# Designing a nanobody against an L7Ae/L30e/S12e/Gadd45 family protein

The target is an L7Ae/L30e/S12e/Gadd45 family protein from Bacillota.

Target sequence: MPTSMQTLLGFAKKAGKLAAGESAVEAMLKRGIVNLVILAEDLPEKRKSYWLRRCDHLNVDSLTLGTKDELGRALGLSPRSILAVTDTQMAQAIKLKGKQIT

Starting nanobody, numbered sequentially rather than by an antibody scheme: QVQLVESGGGLVQAGGSLRLSCAASGYTSSISFYGWFRQAPGKEREGVAAMDLELGILLYADSVKGRFTISRDKGKNTVYLQMDSLKPEDTATYYCAAAVDGEGYSPFDHWGQGTQVTVSS

Predicted complex (target, then binder):
């Protein structure tokens, strides 16, 4: 995961616009405030499929980015398998950088 | 090496304005992000505003949207934070930070020493 993506994720967390972990993300999805879901690359395929279908059903954008360890480090946390971004502008910036990575 | 020096802090009454400056020096051509953060006593440091130089995008925390503006003077390698309609809850030490592309795995690797902003009722 590029340094610039780590920086953007870290800023989103520090600005109060990124939640981490399955319980937090599920709660935010139920409130309808999520603009982007980020899934770790090393999530088991069954778990990835579950979240992708849930996001599709809720019409919420998703992407796969980094390992659990990389996502955790970007946020100053232990490994995290799933993130939710709750700010439109920050979600758009993350998606743009994600396209540059591939 | 990148060095960052903040200035422009002070005491101001609620509703007032301040402009913070962050002068960058050293190997500044590799900077890909500037950020402003703040920390009040007993609280975690929080992100306030950022400038993504690769995308040309400005980012703001909700608590400051519409009141604070980040900008940059390329010729002076200086980043600014214009703070308008200040509130007592904006009282904090404000830090300028920079990220250099290709360095480290932690967000923002270079930090200034901070400048105090105090907003009185």
């Amino acid at each position: 995961m590029p340094t610039s993506m780590q920086t953007l994720l870290g800023f989103a967390k520090k600005a109060g616009k990124l939640a981490a972990g399955e319980s937090a993300v599920e709660a935010m999805l139920k409130r309808g405030i999520v603009n982007l879901v980020i899934l770790a690359e090393d999530l088991p395929e069954k778990r990835k499929s579950y979240w992708l279908r849930r996001c599709d059903h809720l019409n919420v954008d998703s992407l796969t980015l980094g390992t659990k360890d990389e996502l955790g480090r970007a946020l100053g946390l232990s490994p995290r398998s799933i993130l939710a971004v709750t700010d439109t502008q920050m979600a758009q910036a993350i998606k743009l950088k994600g396209k540059q990575i591939t | 090496q990148v060095q960052l020096v903040e200035s422009g802090g002070g005491l101001v009454q609620a509703g007032g304005s301040l402009r913070l400056s962050c002068a960058a020096s050293g190997y500044t051509s590799s900077i890909s992000f500037y950020g402003w953060f703040r920390q009040a006593p007993g609280k975690e440091r929080e992100g306030v505003a950022a400038m993504d130089l690769e995308l040309g995008i400005l980012l703001y925390a909700d608590s400051v949207k519409g009141r604070f503006t980040i900008s940059r003077d390329k010729g002076k390698n200086t980043v600014y934070l214009q703070m308008d309609s200040l509130k007592p809850e904006d009282t904090a030490t404000y830090y300028c930070a920079a990220a250099v592309d290709g360095e480290g795995y932690s967000p923002f690797d270079h930090w200034g020493q901070g400048t105090q902003v105090t907003v009185s009722s």

Every structure and every effect on binding described here is computed rather than measured, and reflects how a structure prediction model judges the interface.

## CDR2 and the hydrophobic surface

Problem: Binder Ala50 rests against target Phe11, while Glu103 in CDR3 grazes target Thr3. What does Ala50Pro/Glu103Gln do to the starting design, which serves as the template?

Solution: The variant ranks far lower, and the model cannot place it reliably on the target. Proline may distort the backbone beside target Phe11, although the mutations are not tested separately. The template stays.

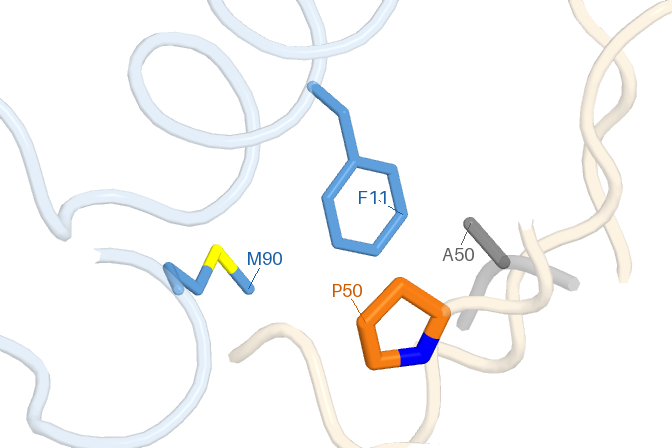
Ala50Pro near target Phe11 and Met90, with the old side chain in gray, the new one in orange and target residues in blue. In every panel, a dashed line is a polar contact in that particular model; the text follows the consensus of the predictions, so the two can differ.

Problem: The backbone of binder Leu58 hydrogen-bonds to target Gln89, and its neighbor Leu59 lies against target Phe11, Gln89 and Met90. How does Leu58Val/Leu59Ala fare?

Solution: It is predicted to bind much worse. Val58 holds no lasting contact, and Ala59 scarcely reaches target Phe11 and Met90. Shortening residue 59 probably leaves this hydrophobic patch poorly covered.

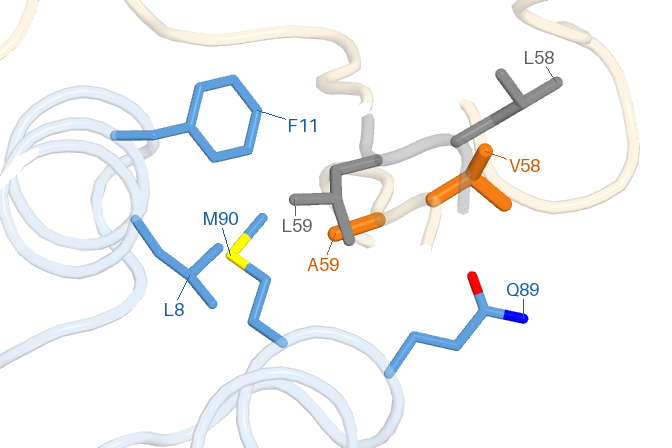
Leu58Val/Leu59Ala beside target Leu8, Phe11, Gln89 and Met90.

Problem: Binder Leu55 sits on Ala93, Leu96 and Lys97 of a target helix, and binder Leu58 bonds through its backbone to target Gln89. What follows from Leu55Gly/Leu58Pro?

Solution: The pair is expected to reduce affinity. Gly55 loses touch with the helix, and Pro58 only brushes target Gln89. Either the missing leucine side chain at 55 or the altered backbone could be responsible.

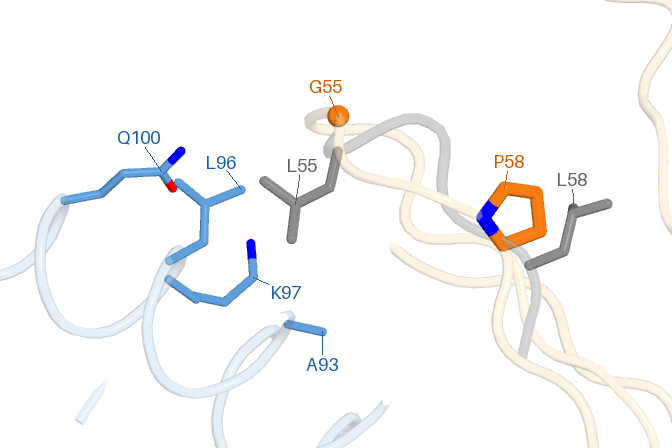
Leu55Gly/Leu58Pro with target Ala93, Leu96, Lys97 and Gln100.

## CDR3, CDR1 and the target's N-terminal helix

Problem: Tyr105 in the binder's CDR3 makes only glancing contact with target Gln6 and Arg73. What is the effect of Tyr105Val?

Solution: The variant ranks higher and becomes the template. Val105 has no stable partner, but binder Ser106 now hydrogen-bonds to the backbone of target Gln6 and Ala74 and packs against the latter. Removing the bulky ring may let the loop settle closer.

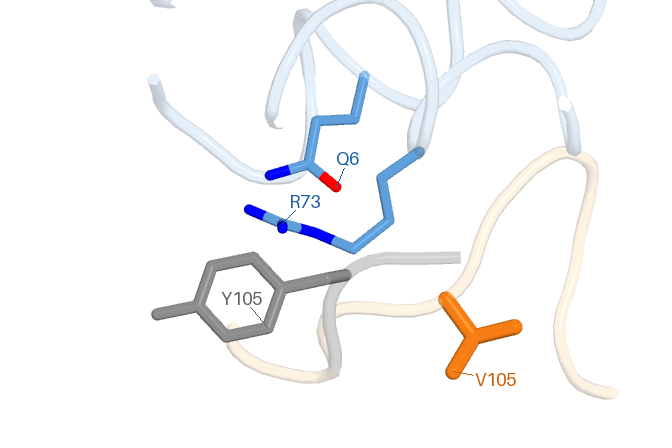
Tyr105Val near target Gln6 and Arg73.

Problem: Ser32 in CDR1 has no consistent target contact, whereas binder Ser106 has those new bonds to target Gln6 and Ala74. How does Ser32His/Ser106Pro compare?

Solution: It is predicted to bind better, and both mutations are carried forward. His32 reaches target Thr3, Ser4 and Thr7, and binder Phe33 gains contact with target Phe11. Pro106 gives up the serine's contacts. The histidine's reach may outweigh that loss, or proline may usefully stiffen CDR3; neither can be credited alone.

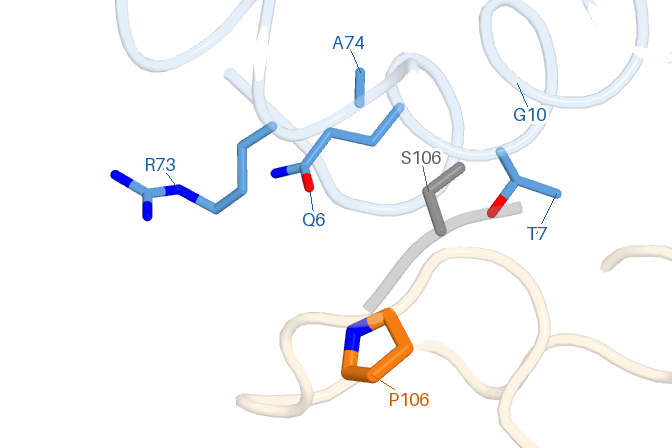
Ser106Pro among target Gln6, Thr7, Gly10, Arg73 and Ala74.

Problem: In this template, binder Ile31 has no regular partner, Phe33 touches target Thr7, Leu8 and Phe11, and binder Val105 now leans on target Arg73. What does Ile31Val/Phe33Met/Val105Glu do?

Solution: Superior by the score, this variant becomes the template. Met33 keeps target Thr7 and Leu8, while Val31 and Glu105 make no persistent contact. The contacts do not explain the gain.

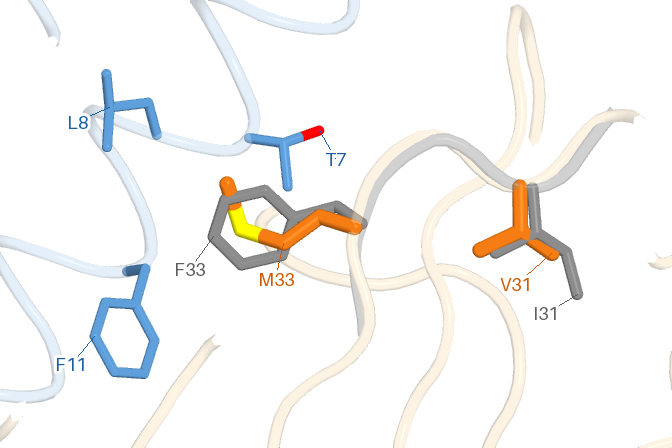
Ile31Val/Phe33Met with target Thr7, Leu8 and Phe11.

## Loop contacts across the target helices

Problem: Binder Leu55 covers target Ala93, Leu96 and Lys97. In CDR3, Glu103 has no steady partner and Pro107 lies against target Gly10 and Lys14. Where does Leu55Ile/Glu103Ala/Pro107Gly rank?

Solution: It ranks far lower, so the template is unchanged. Ile55 keeps the same partners, but Gly107 trades proline's packing for a backbone hydrogen bond to target Thr7. Binder His32 loses its bond to that threonine, and Met33 its packing there. This suggests a disturbed fit along the N-terminal helix.

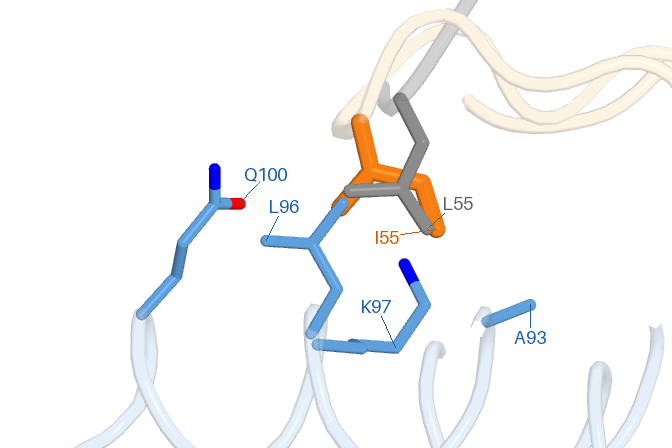
Leu55Ile beside target Ala93, Leu96, Lys97 and Gln100.

Problem: Binder His32 contacts target Thr3, Ser4 and Thr7, with a hydrogen bond to the last. What happens with His32Tyr alone?

Solution: The mutation is expected to reduce affinity. Tyr32 retains the same partners and the hydrogen bond, and binder Pro106 adds contact with target Gln6, so the contacts offer no clear cause. The smaller histidine ring may simply fit better.

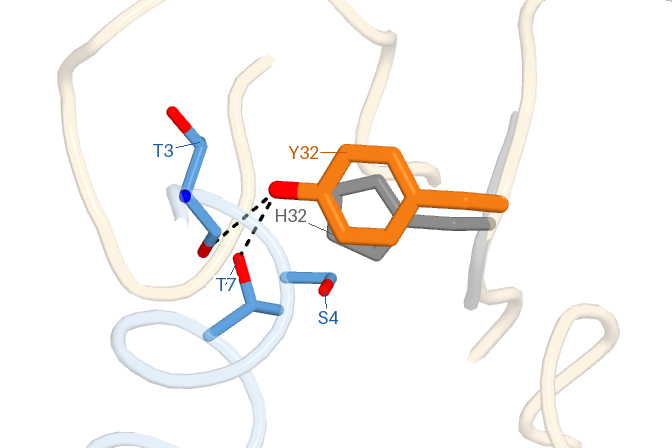
His32Tyr next to target Thr3, Ser4 and Thr7.

Problem: Binder His32 meets target Thr3, Ser4 and Thr7; Leu55 meets target Ala93, Leu96 and Lys97; and Pro107 meets target Gly10 and Lys14. What about His32Tyr/Leu55Val/Pro107Gly?

Solution: By the model, this variant is less likely to bind. Tyr32 loses target Thr3, Val55 loses target Lys97, and Gly107 again bonds to target Thr7, which binder Met33 and Ala99 no longer pack against. New contacts, including binder Ile57 with target Gln92, apparently fail to compensate.

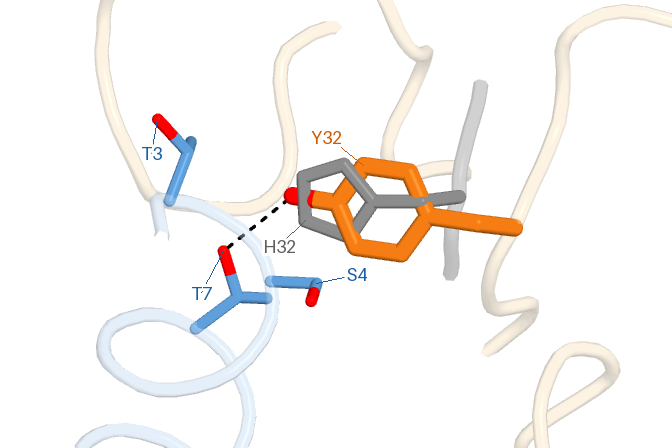
His32Tyr in this combination, with target Thr3, Ser4 and Thr7.

## Around target Phe11 and Lys97

Problem: Binder Ala50 touches target Phe11, while binder Glu54 forms a hydrogen bond with target Ser4 and a salt bridge with target Lys97. How does Ala50Tyr/Glu54Gln fare?

Solution: It is far inferior by the score, and no dependable binding pose emerges. Tyrosine is plausibly too large for the space beside target Phe11, and neutral glutamine cannot form the salt bridge. Either could contribute.

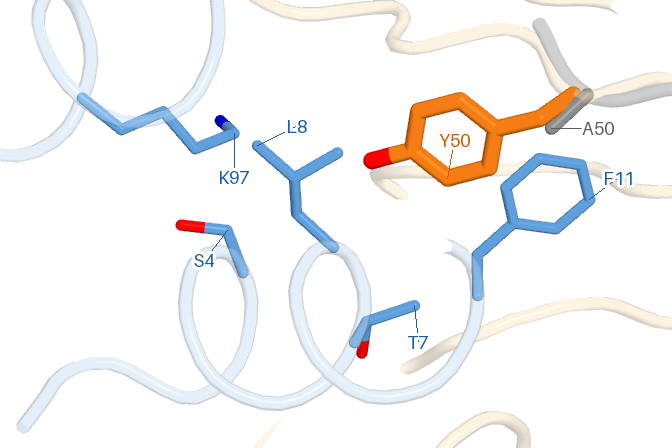
Ala50Tyr with target Ser4, Thr7, Leu8, Phe11 and Lys97.

Problem: Binder Leu55 rests on target Ala93, Leu96 and Lys97. In CDR3, Gly102 skims target Thr3 and Phe108 presses on target Thr7 and Phe11. What does Leu55Val/Gly102Ser/Phe108Tyr bring?

Solution: Predicted binding is much worse. Ser102 packs against target Thr3, but Val55 merely grazes target Lys97, and Tyr108 loses target Phe11, which binder Met33 now touches. The added hydroxyl may be unwelcome in this nonpolar spot, and valine may be too short at 55.

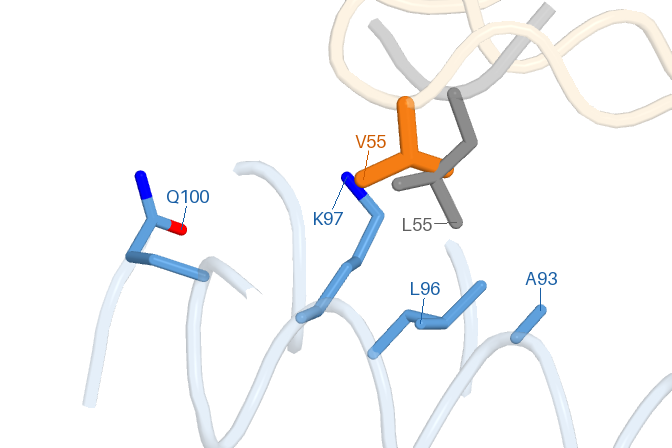
Leu55Val near target Ala93, Leu96, Lys97 and Gln100.

## CDR3 near target Gly10 and Ala74

Problem: Binder Leu59 contacts target Phe11, Gln89 and Met90. In the current template, Pro106 touches target Ala74, and Pro107 touches target Gly10 and Lys14. How does Leu59Ile/Pro106Glu/Pro107Leu compare?

Solution: The model finds it far less likely to bind. Its placement is too uncertain to read contacts from. Replacing both prolines may loosen CDR3, though isoleucine's different branching at 59 could also matter.

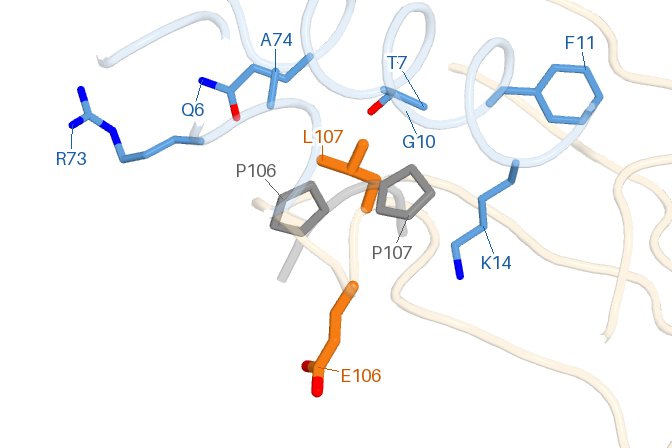
Pro106Glu/Pro107Leu among target residues including Gly10, Phe11, Lys14 and Ala74.

Problem: With binder Leu59 left alone, what does Pro106Glu/Pro107Gln do to a template whose prolines meet target Ala74, Gly10 and Lys14?

Solution: This pair is expected to reduce affinity sharply. Glu106 finds no lasting partner. Gln107 shifts to target Gln6 and Thr7 and bonds to the backbone of target Ala74, while binder Glu105 reaches target Gly76. Flexible polar side chains seem a poor substitute for the compact, rigid rings.

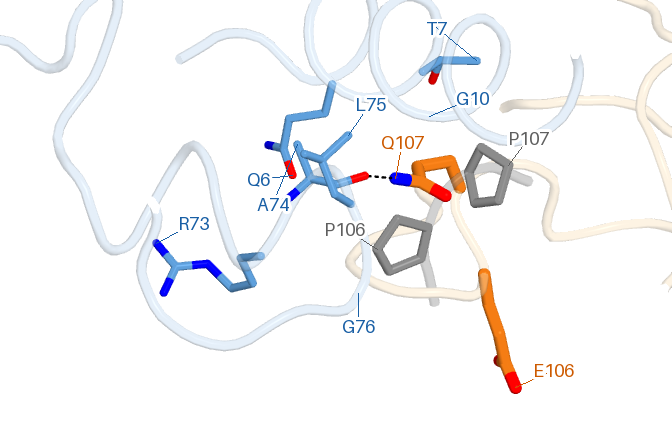
Pro106Glu/Pro107Gln among target residues including Gln6, Thr7, Ala74 and Gly76.

Problem: Binder Ala50 sits against target Phe11, Asp101 brushes target Thr3, and Pro107 covers target Gly10 and Lys14. Where does Ala50Leu/Asp101His/Pro107Leu rank?

Solution: It ranks far below the template. Leu50 keeps target Phe11, Leu107 keeps only target Gly10, and His101 has no stable contact. Binder Leu59 loses target Phe11, and binder His32 loses target Thr7. The larger side chains may wedge the surfaces apart.

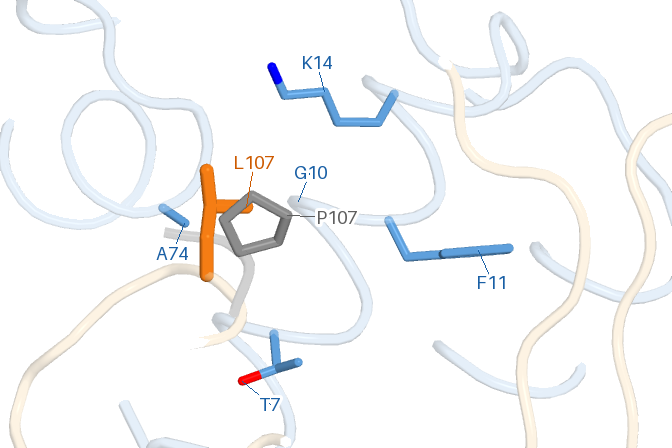
Pro107Leu beside target Thr7, Gly10, Phe11, Lys14 and Ala74.

## The CDR2 tip and the target's C-terminal helix

Problem: Binder Glu54 bonds to target Ser4 and Lys97, Leu55 lies on target Ala93, Leu96 and Lys97, and binder Gly102 just reaches target Thr3. What follows from Glu54Leu/Leu55Ser/Gly102Glu?

Solution: The variant is predicted to bind far worse, with no convincing docked arrangement. It removes both a negative charge and a hydrophobic side chain next to target Lys97, a likely cause, although Glu102 may share the blame.

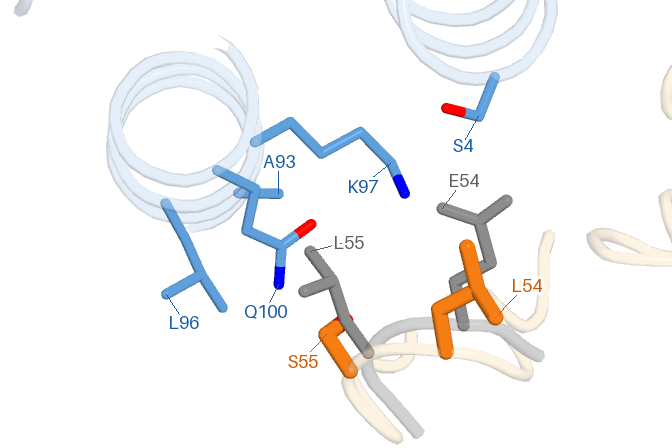
Glu54Leu/Leu55Ser with target Ser4, Ala93, Leu96, Lys97 and Gln100.

Problem: Binder Leu55 and Ile57 both touch target Ala93, and Leu55 also meets target Leu96 and Lys97. How does Leu55Phe/Ile57Leu fare?

Solution: It is inferior by the score. Leu57 retains target Ala93, but Phe55 leaves it and lies on target Leu96, Lys97 and Gln100. Both replacements are hydrophobic, so shape probably matters here too.

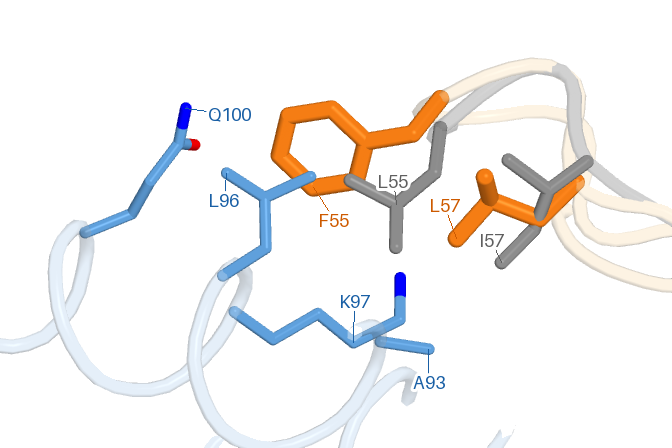
Leu55Phe/Ile57Leu beside target Ala93, Leu96, Lys97 and Gln100.

## The surface around target Gly10 and Phe11

Problem: The ring of binder Pro107 nestles against target Gly10 and Lys14. What does Pro107Gly do by itself?

Solution: It is expected to reduce affinity greatly. Gly107 forms a backbone hydrogen bond to target Thr7, while binder His32 loses its bond there and Met33 its packing. These shifts also occur in Leu55Ile/Glu103Ala/Pro107Gly, and this mutation suffices to produce them. Proline probably both shapes the loop and fills the space over target Gly10, which has no side chain.

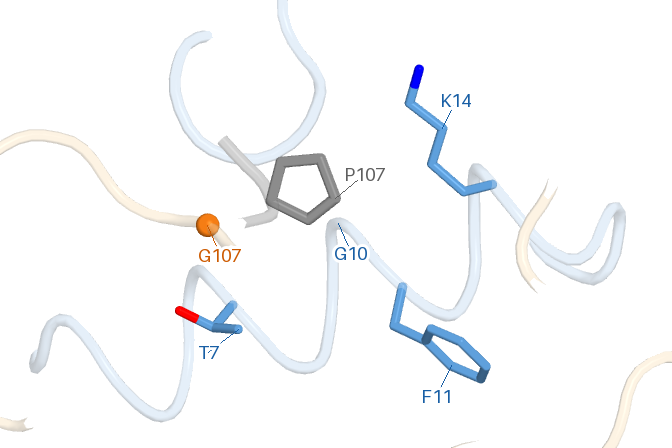
Pro107Gly near target Thr7, Gly10, Phe11 and Lys14.

Problem: Binder Leu59 spans target Phe11, Gln89 and Met90. What is the effect of Leu59Ser?

Solution: The variant ranks much lower. Ser59 retains only target Met90, and binder Lys65 comes near the similarly charged target Lys17. A small polar residue apparently cannot cover the patch, in keeping with the result for Leu58Val/Leu59Ala.

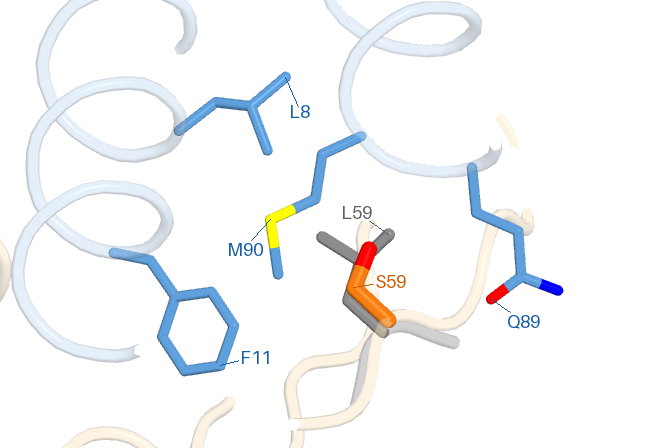
Leu59Ser with target Leu8, Phe11, Gln89 and Met90.

## The whole interface

The best design carries Ile31Val/Ser32His/Phe33Met/Tyr105Glu/Ser106Pro, with position 105 passing through valine on the way. It ranks far higher than the starting nanobody, and its interface is predicted with confidence.

Final sequence: QVQLVESGGGLVQAGGSLRLSCAASGYTSSVHMYGWFRQAPGKEREGVAAMDLELGILLYADSVKGRFTISRDKGKNTVYLQMDSLKPEDTATYYCAAAVDGEGEPPFDHWGQGTQVTVSS

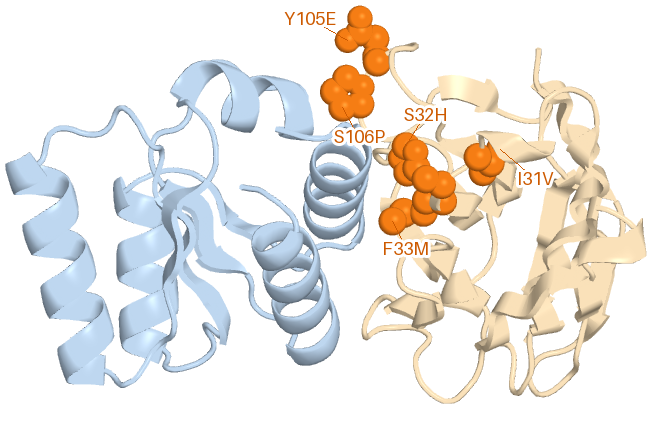
The final complex, with the target in pale blue, the binder in pale orange and side chains that differ from the start as orange spheres.

The predictions favor a close-fitting hydrophobic cluster around target Phe11, made of binder Phe37, Ala50, Leu59 and Phe108, with binder Pro107 over target Gly10 and Lys14. Single mutations give the clearest support for leucine at 59 and proline at 107. They also favor histidine over tyrosine at 32, facing the start of the target's N-terminal helix, and valine over tyrosine at 105. Val31, Met33, Glu105 and Pro106 are supported only as parts of combinations.

On the target's C-terminal helix, the favored design has a leucine at binder position 55, with acidic Asp52 and Glu54 paired to target Lys97. The framework adds modelled salt bridges from Asp62 to target Lys17 and from Lys65 to target Asp87, plus a backbone bond from Gly47 to target Lys14, though no variant tests these.

The predictions argue against shrinking binder Leu59 or replacing Pro107. On evidence from combined mutations only, they also disfavor proline or bulky residues at 50, loss of the charge at 54, tyrosine at 108 and every replacement tried at 55. Above all, they favor preserving snug nonpolar packing, even where giving it up would add a hydrogen bond.